# Reading an antibody interface on a DUF1540 domain

The target is a DUF1540 domain-containing protein from Eubacteriales, and the binder is an antibody Fv with one heavy-chain and one light-chain variable domain.

Target sequence: MPFLSCSAVKCIYNEDNYCRKGDILVEGNQAQEACETCCSSFREDEGGMTAKNSAGEPSGKIQVDCTACNCRYNENEKCQAGQIAIAGSSACQCRQTECSTFSKE
Starting binder, heavy chain then light chain: VH: QVHLQQSGAELLRPGTSVKMSCKASGYDFSKYYLGWTKQRPGHGLEWIGDISLYFDEINYNEKFKGKATLTADKSSSTAYMQFSSLTSEDSAIYYCARPKSPVGPSHGLAYWGQGTSVTVSS VL: DIILTQDELSNPVTSGESVSISCRSSKSLLFDSGKDRLNWFLQRPGQSPQLLIYLASNRYSGVSDRFSGSGSGTDFTLEISRVKAEDVGVYYCQQVLEMPYTFGGGTKLEIK

Binder residues are numbered sequentially along each chain. Every structure and binding effect here is a computed estimate, not a measurement, and would need confirmation by experiment.

## The site

The target offers mostly loops, plus a short helix holding Cys94, Arg95 and Gln96. Its surface is rich in charge: Glu27, Glu33, Glu36 and Glu98 are acidic, while Arg95 is basic. In the starting design, heavy-chain Asp50 forms a salt bridge with Arg95, and heavy-chain Tyr54 contacts Glu27. The light chain reaches Ala87, Gly88, Ser89, Glu33 and Glu98. This design is the first baseline, and a mutant replaces it only if its predicted binding is better.

## Heavy-chain CDR-H3 and the light-chain edge

The first mutant combines heavy-chain K100D and G108R, both in CDR-H3, with light-chain D32E in CDR-L1. Lys100 forms a salt bridge with target Glu36, Gly108 has no steady contact, and Asp32 hydrogen-bonds to Ser89 and to the backbone of Gly88 and Ser89. What happens when all three change? The set is predicted to improve binding, and it becomes the baseline. Arg108 now makes the salt bridge with Glu36, while Asp100 only grazes Gln30. Glu32 keeps the earlier hydrogen bonds and adds one to Ser7. The relocated positive charge probably helps, but the three mutations are not separated.

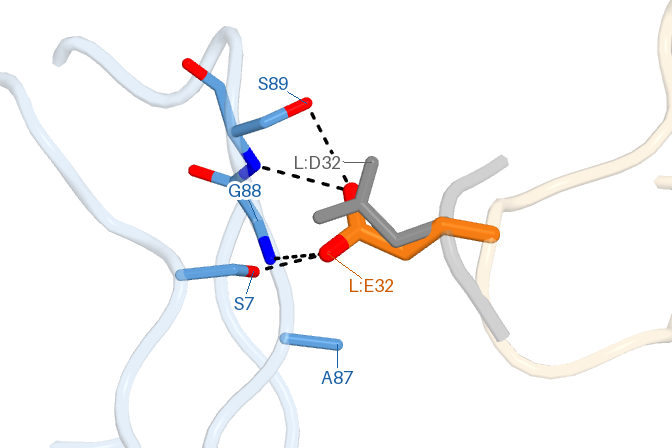
Light-chain D32E near target Ser7, Ala87, Gly88 and Ser89, with the old side chain in gray, the new one in orange and the target residues in blue. In every panel, a dashed line is a polar contact in that particular model; the text follows the consensus of the predictions, so the two can differ.

Now take heavy-chain P105S alone, in CDR-H3. Pro105 lies close to target Cys35 and Arg95 with little real contact. Would a small polar residue do more? The mutation is predicted to be neutral, so the baseline stays. Ser105 gains hydrogen bonds, through its backbone to Cys35 and Arg95 and also to Glu98, but neighboring heavy-chain residues lose packing on Asn29, Glu36 and Cys35. The gains and losses may roughly cancel.

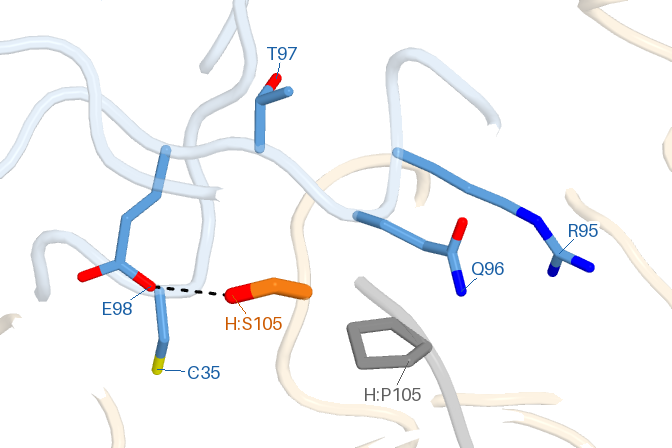
Heavy-chain P105S near target Cys35, Arg95, Gln96, Thr97 and Glu98, with the old binder laid onto the new pose.

Light-chain Tyr54 is a framework residue beside CDR-L2, and its ring packs against target Glu33. Can the flexible, nonpolar methionine of Y54M take over? Here the predicted effect is negative, and the mutation is not kept. Met54 has no steady contact with the target. It lacks both the aromatic ring and the hydroxyl of tyrosine, which plausibly explains the loss.

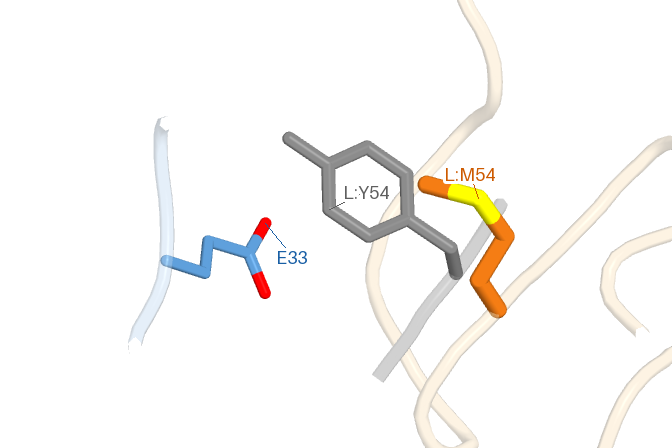
Light-chain Y54M near target Glu33.

## From CDR-H1 to the tip of CDR-H3

The next mutant carries three heavy-chain mutations: Y32W, D50F and G104A. Tyr32 hydrogen-bonds to target Gln30, Asp50 holds its salt bridge with Arg95, and Gly104 sits near Cys35, Glu36 and Arg95 without firm contact. Is more bulk and less charge a good trade? Together the mutations are predicted to impair binding, and the baseline is unchanged. Trp32 packs on Gln30, but Phe50 finds no steady partner. Heavy-chain Glu57 picks up a salt bridge with Arg95, yet that does not rescue the mutant. Losing the acid at position 50 is a likely contributor, though not an isolated one.

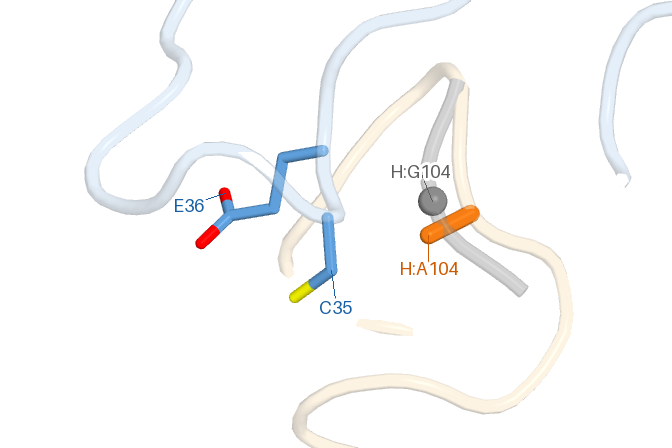
Heavy-chain G104A near target Cys35 and Glu36.

What if heavy-chain R108P is joined by light-chain Y54I and L55F? Arg108 bridges to target Glu36 and packs on Gln32, Tyr54 packs on Glu33, and Leu55 in CDR-L2 packs on Glu33 and Cys35. Computed binding goes down sharply, and the set is dropped. The model gives no reliable placement for this mutant, so its new contacts cannot be read. Proline cannot supply the positive charge of Arg108, which may be part of the problem.

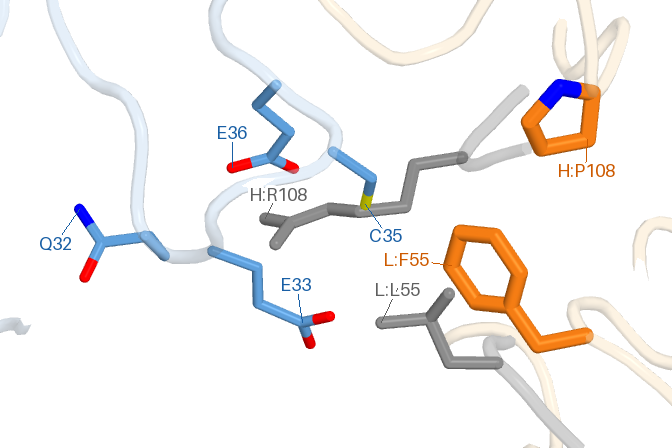
Light-chain L55F and heavy-chain R108P near target Gln32, Glu33, Cys35 and Glu36.

Heavy-chain Ser106, in CDR-H3, comes near target Arg95 but hardly engages it. Does S106H, a single mutation to a larger aromatic residue, matter there? It is predicted to be beneficial and joins the baseline. Oddly, His106 touches Arg95 no more firmly than serine did. The changes appear elsewhere: heavy-chain Glu57 gains a salt bridge with Arg95, and light-chain Tyr54 and Tyr101 gain hydrogen bonds to Glu33 and Arg95. The contacts of His106 itself do not explain the gain.

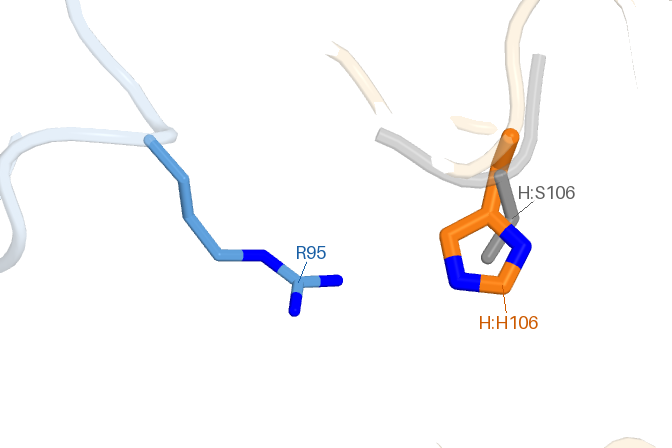
Heavy-chain S106H near target Arg95.

## Around Arg95, Glu27 and Cys35

Consider heavy-chain D50Q and Y54R together with light-chain L55K. Asp50 pairs with target Arg95, heavy-chain Tyr54 hydrogen-bonds to and packs on Glu27, and Leu55 packs on Glu33 and Cys35. Two new positive charges would now face an acidic region, so might they help? The predicted effect is strongly negative, and the baseline stands. Again no dependable pose emerges. Glutamine has no charge to offer Arg95, a plausible part of the loss, but the mutations were not tested apart.

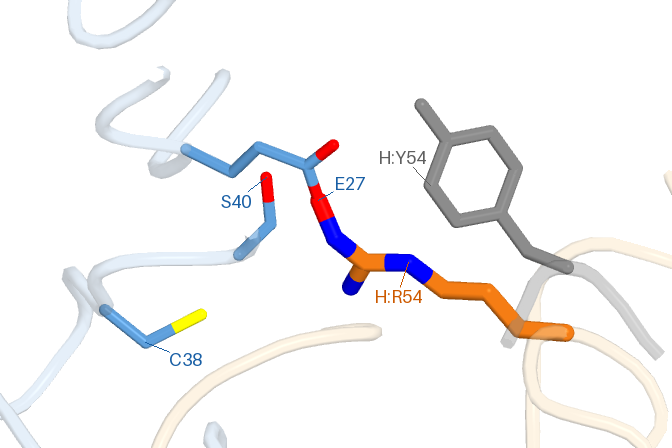
Heavy-chain Y54R near target Glu27, Cys38 and Ser40.

Heavy-chain His107, in CDR-H3, packs on target Cys35. Would the larger ring of H107W pack better? On its own, this mutation is predicted to be highly deleterious, and it is rejected. Trp107 still packs on Cys35, but heavy-chain Tyr32, Ser101 and Pro102 lose their contacts with Gln30, Glu36 and Asn29. The extra size may disturb its neighbors.

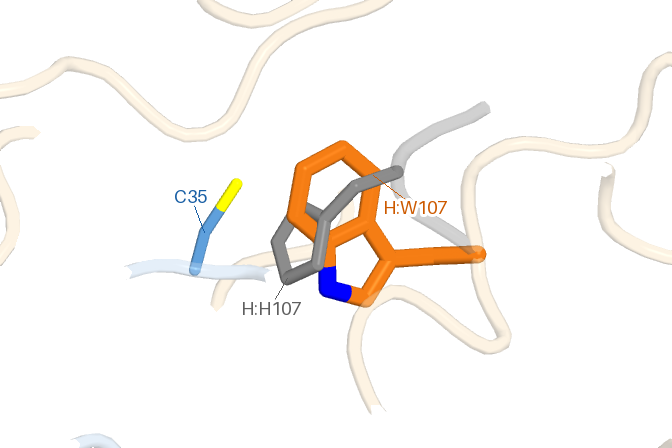
Heavy-chain H107W near target Cys35, with the old binder laid onto the new pose.

Another mutant brings heavy-chain Y32N and Y33E, both in CDR-H1, and light-chain M99H in CDR-L3. Tyr32 hydrogen-bonds to target Gln30, Tyr33 lies near Arg95, and Met99 only brushes Gln93, Arg95 and Gln96. Is a new acid beside Arg95 enough to carry the group? Binding is predicted to be impaired, and the baseline holds. Glu33 of the heavy chain does form a salt bridge with Arg95, but Asn32 loses its hold on Gln30 and His99 adds nothing firm. One new charge pair apparently does not offset the other changes.

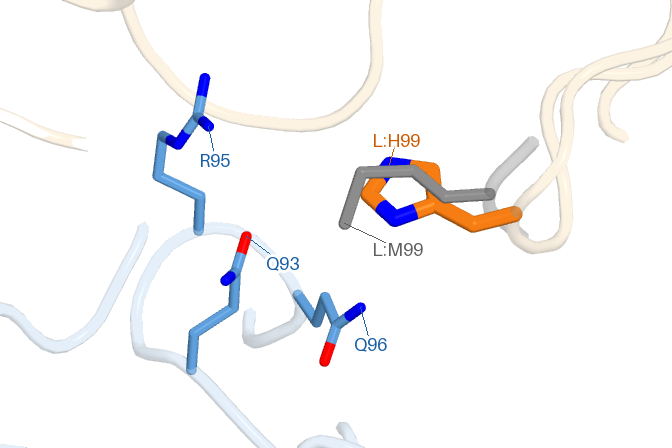
Light-chain M99H near target Gln93, Arg95 and Gln96.

## Heavy-chain Val103 and its surroundings

Heavy-chain Val103, in CDR-H3, packs on target Glu27, Glu36, Thr37 and Cys38. How much is lost if V103A trims it? Very little: the mutation is predicted to be neutral, and the baseline keeps valine. Ala103 still packs on Glu27 and Thr37 but no longer on Glu36 or Cys38. A small nonpolar side chain seems sufficient here.

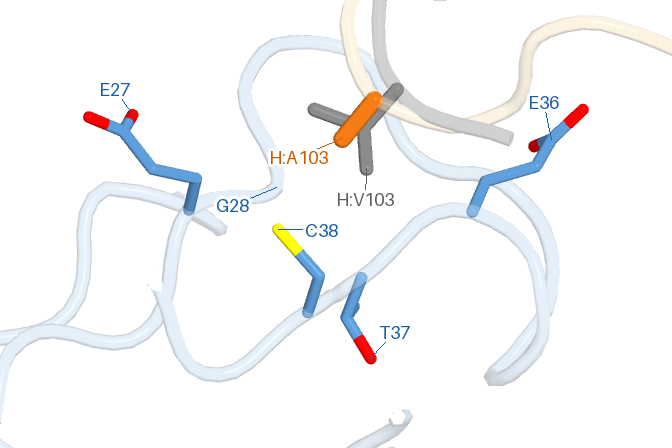
Heavy-chain V103A near target Glu27, Gly28, Glu36, Thr37 and Cys38.

Next come heavy-chain D50Q and H107F with light-chain K35N. Asp50 and light-chain Lys35 form salt bridges with target Arg95 and Glu33 respectively, while His107 packs on Cys35. Can the interface spare both charges? Computed binding goes down by a large margin, so the baseline is retained. The pose is too uncertain to reveal new contacts. Removing two charged partners is a reasonable suspect, but H107F could contribute too.

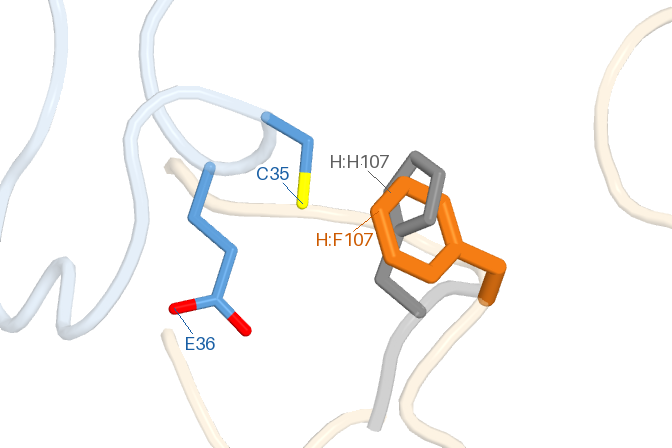
Heavy-chain H107F near target Cys35 and Glu36, with the mutant laid onto the earlier design's pose.

Return to heavy-chain Val103, now with V103R. Target Glu27 and Glu36 are both close, so does a positive charge profit from them? No: the mutation alone is predicted to be severely deleterious, and valine remains. No trustworthy pose is available. Arginine's length and charge probably suit this packed spot poorly, despite the nearby acids.

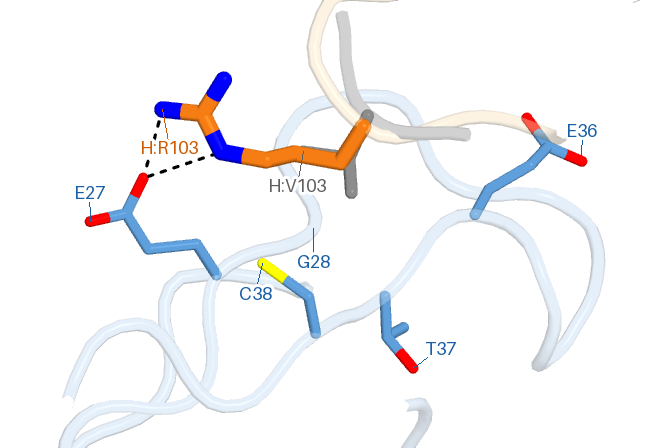
Heavy-chain V103R near target Glu27, Gly28, Glu36, Thr37 and Cys38.

## Both chains around Glu33 and Arg95

Three light-chain mutations now arrive together: E32D, N58K and M99E. Glu32 hydrogen-bonds around target Ser7, Gly88 and Ser89, Asn58 in CDR-L2 hydrogen-bonds to Glu33, and Met99 makes only marginal contact. Do opposite charges at 58 and 99 pay off? The set is predicted to improve binding and becomes the baseline. Lys58 forms a salt bridge with Glu33, and Glu99 forms one with Arg95. Asp32 gives up the Ser7 contact but keeps those to Gly88 and Ser89. Charge pairing is the likely gain, though no single mutation can claim it.

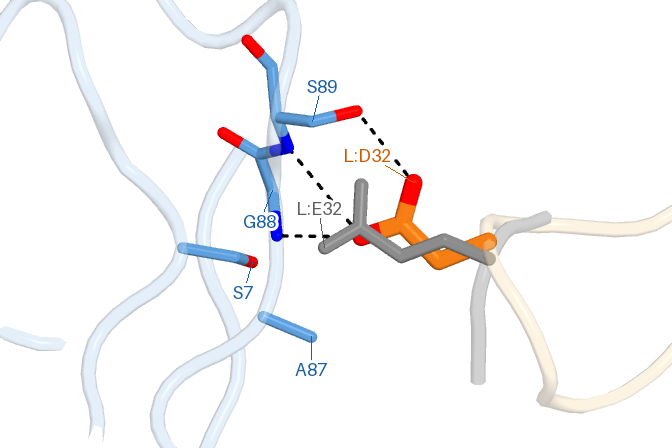
Light-chain E32D near target Ser7, Ala87, Gly88 and Ser89.

What follows if heavy-chain N59D and P102A are combined with light-chain E99L? Asn59 hydrogen-bonds to target Gln93 and packs on Arg95, Pro102 packs on Asn29, and Glu99 bridges to Arg95. The combination is predicted to be strongly deleterious and is discarded. Asp59 forms its own salt bridge with Arg95, but Leu99 has only slight contact with Gln96, and Ala102 barely reaches Asn29. Moving the acid from one chain to the other evidently does not compensate for the whole set.

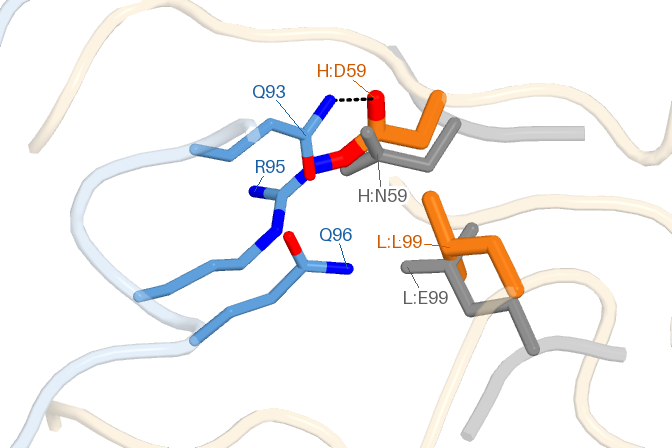
Heavy-chain N59D and light-chain E99L near target Gln93, Arg95 and Gln96.

Light-chain Tyr54 now both hydrogen-bonds to and packs on target Glu33. Could isoleucine, in Y54I alone, hold the same place? Its predicted effect is markedly negative, and tyrosine stays. Ile54 makes no steady contact. Like methionine, it has neither a ring nor a hydroxyl to offer Glu33.

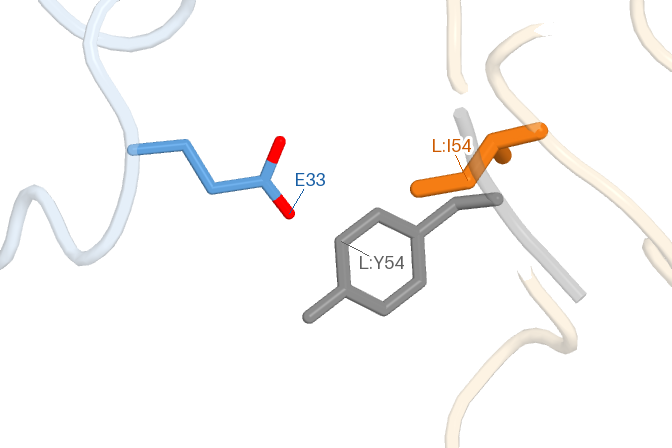
Light-chain Y54I near target Glu33.

Finally, light-chain E99D keeps the acid but shortens it. Does the salt bridge between Glu99 and target Arg95 survive, and does it matter? The mutation is predicted to be neutral, and the baseline keeps glutamate. Asp99 makes no steady contact, perhaps because it is shorter, so this salt bridge alone does not appear decisive.

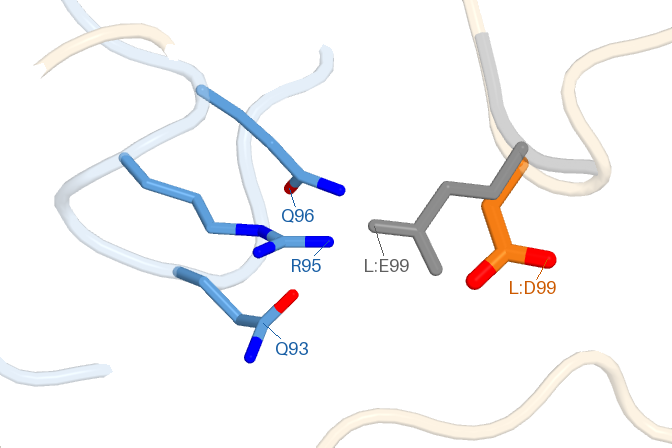
Light-chain E99D near target Gln93, Arg95 and Gln96.

The overall best design is therefore the baseline with heavy-chain K100D, S106H and G108R and light-chain N58K and M99E; light-chain position 32 is back to its original aspartate. It is predicted to bind far better than the starting design.

Final binder, heavy chain then light chain: VH: QVHLQQSGAELLRPGTSVKMSCKASGYDFSKYYLGWTKQRPGHGLEWIGDISLYFDEINYNEKFKGKATLTADKSSSTAYMQFSSLTSEDSAIYYCARPDSPVGPHHRLAYWGQGTSVTVSS VL: DIILTQDELSNPVTSGESVSISCRSSKSLLFDSGKDRLNWFLQRPGQSPQLLIYLASKRYSGVSDRFSGSGSGTDFTLEISRVKAEDVGVYYCQQVLEEPYTFGGGTKLEIK

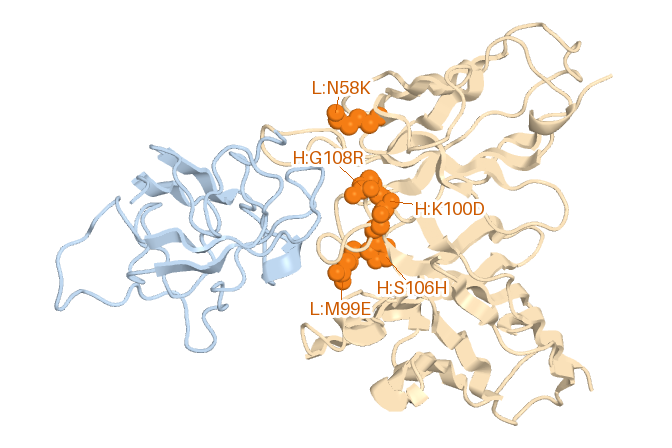
The whole final complex, with the target in pale blue, the binder in pale orange and the side chains that differ from the start as orange spheres.

## What this target wants from a binder

The predictions most clearly favor tyrosine at light-chain position 54, against Glu33: methionine and isoleucine each impair binding when tested alone. At heavy-chain 103 they favor a small nonpolar residue; alanine is tolerated, arginine is not. At heavy-chain 107 they favor histidine over tryptophan, while phenylalanine was tested only in a failing group. Histidine at heavy-chain 106 is also favored, for reasons the contacts leave open.

Charge matching is the broader theme, with less certainty. Target Glu36 is paired with heavy-chain Arg108, Glu33 with light-chain Lys35 and Lys58, and Arg95 with heavy-chain Asp50. Every mutant lacking Asp50 is predicted to do worse, but always alongside other mutations. An acid at light-chain 99 looks suitable, yet glutamate and aspartate score alike. Light-chain 32 accepts either acid within improved sets.

The predictions advise against bulk at heavy-chain 107, a long charged residue at heavy-chain 103, and relying on one added acid near Arg95 to repair losses elsewhere.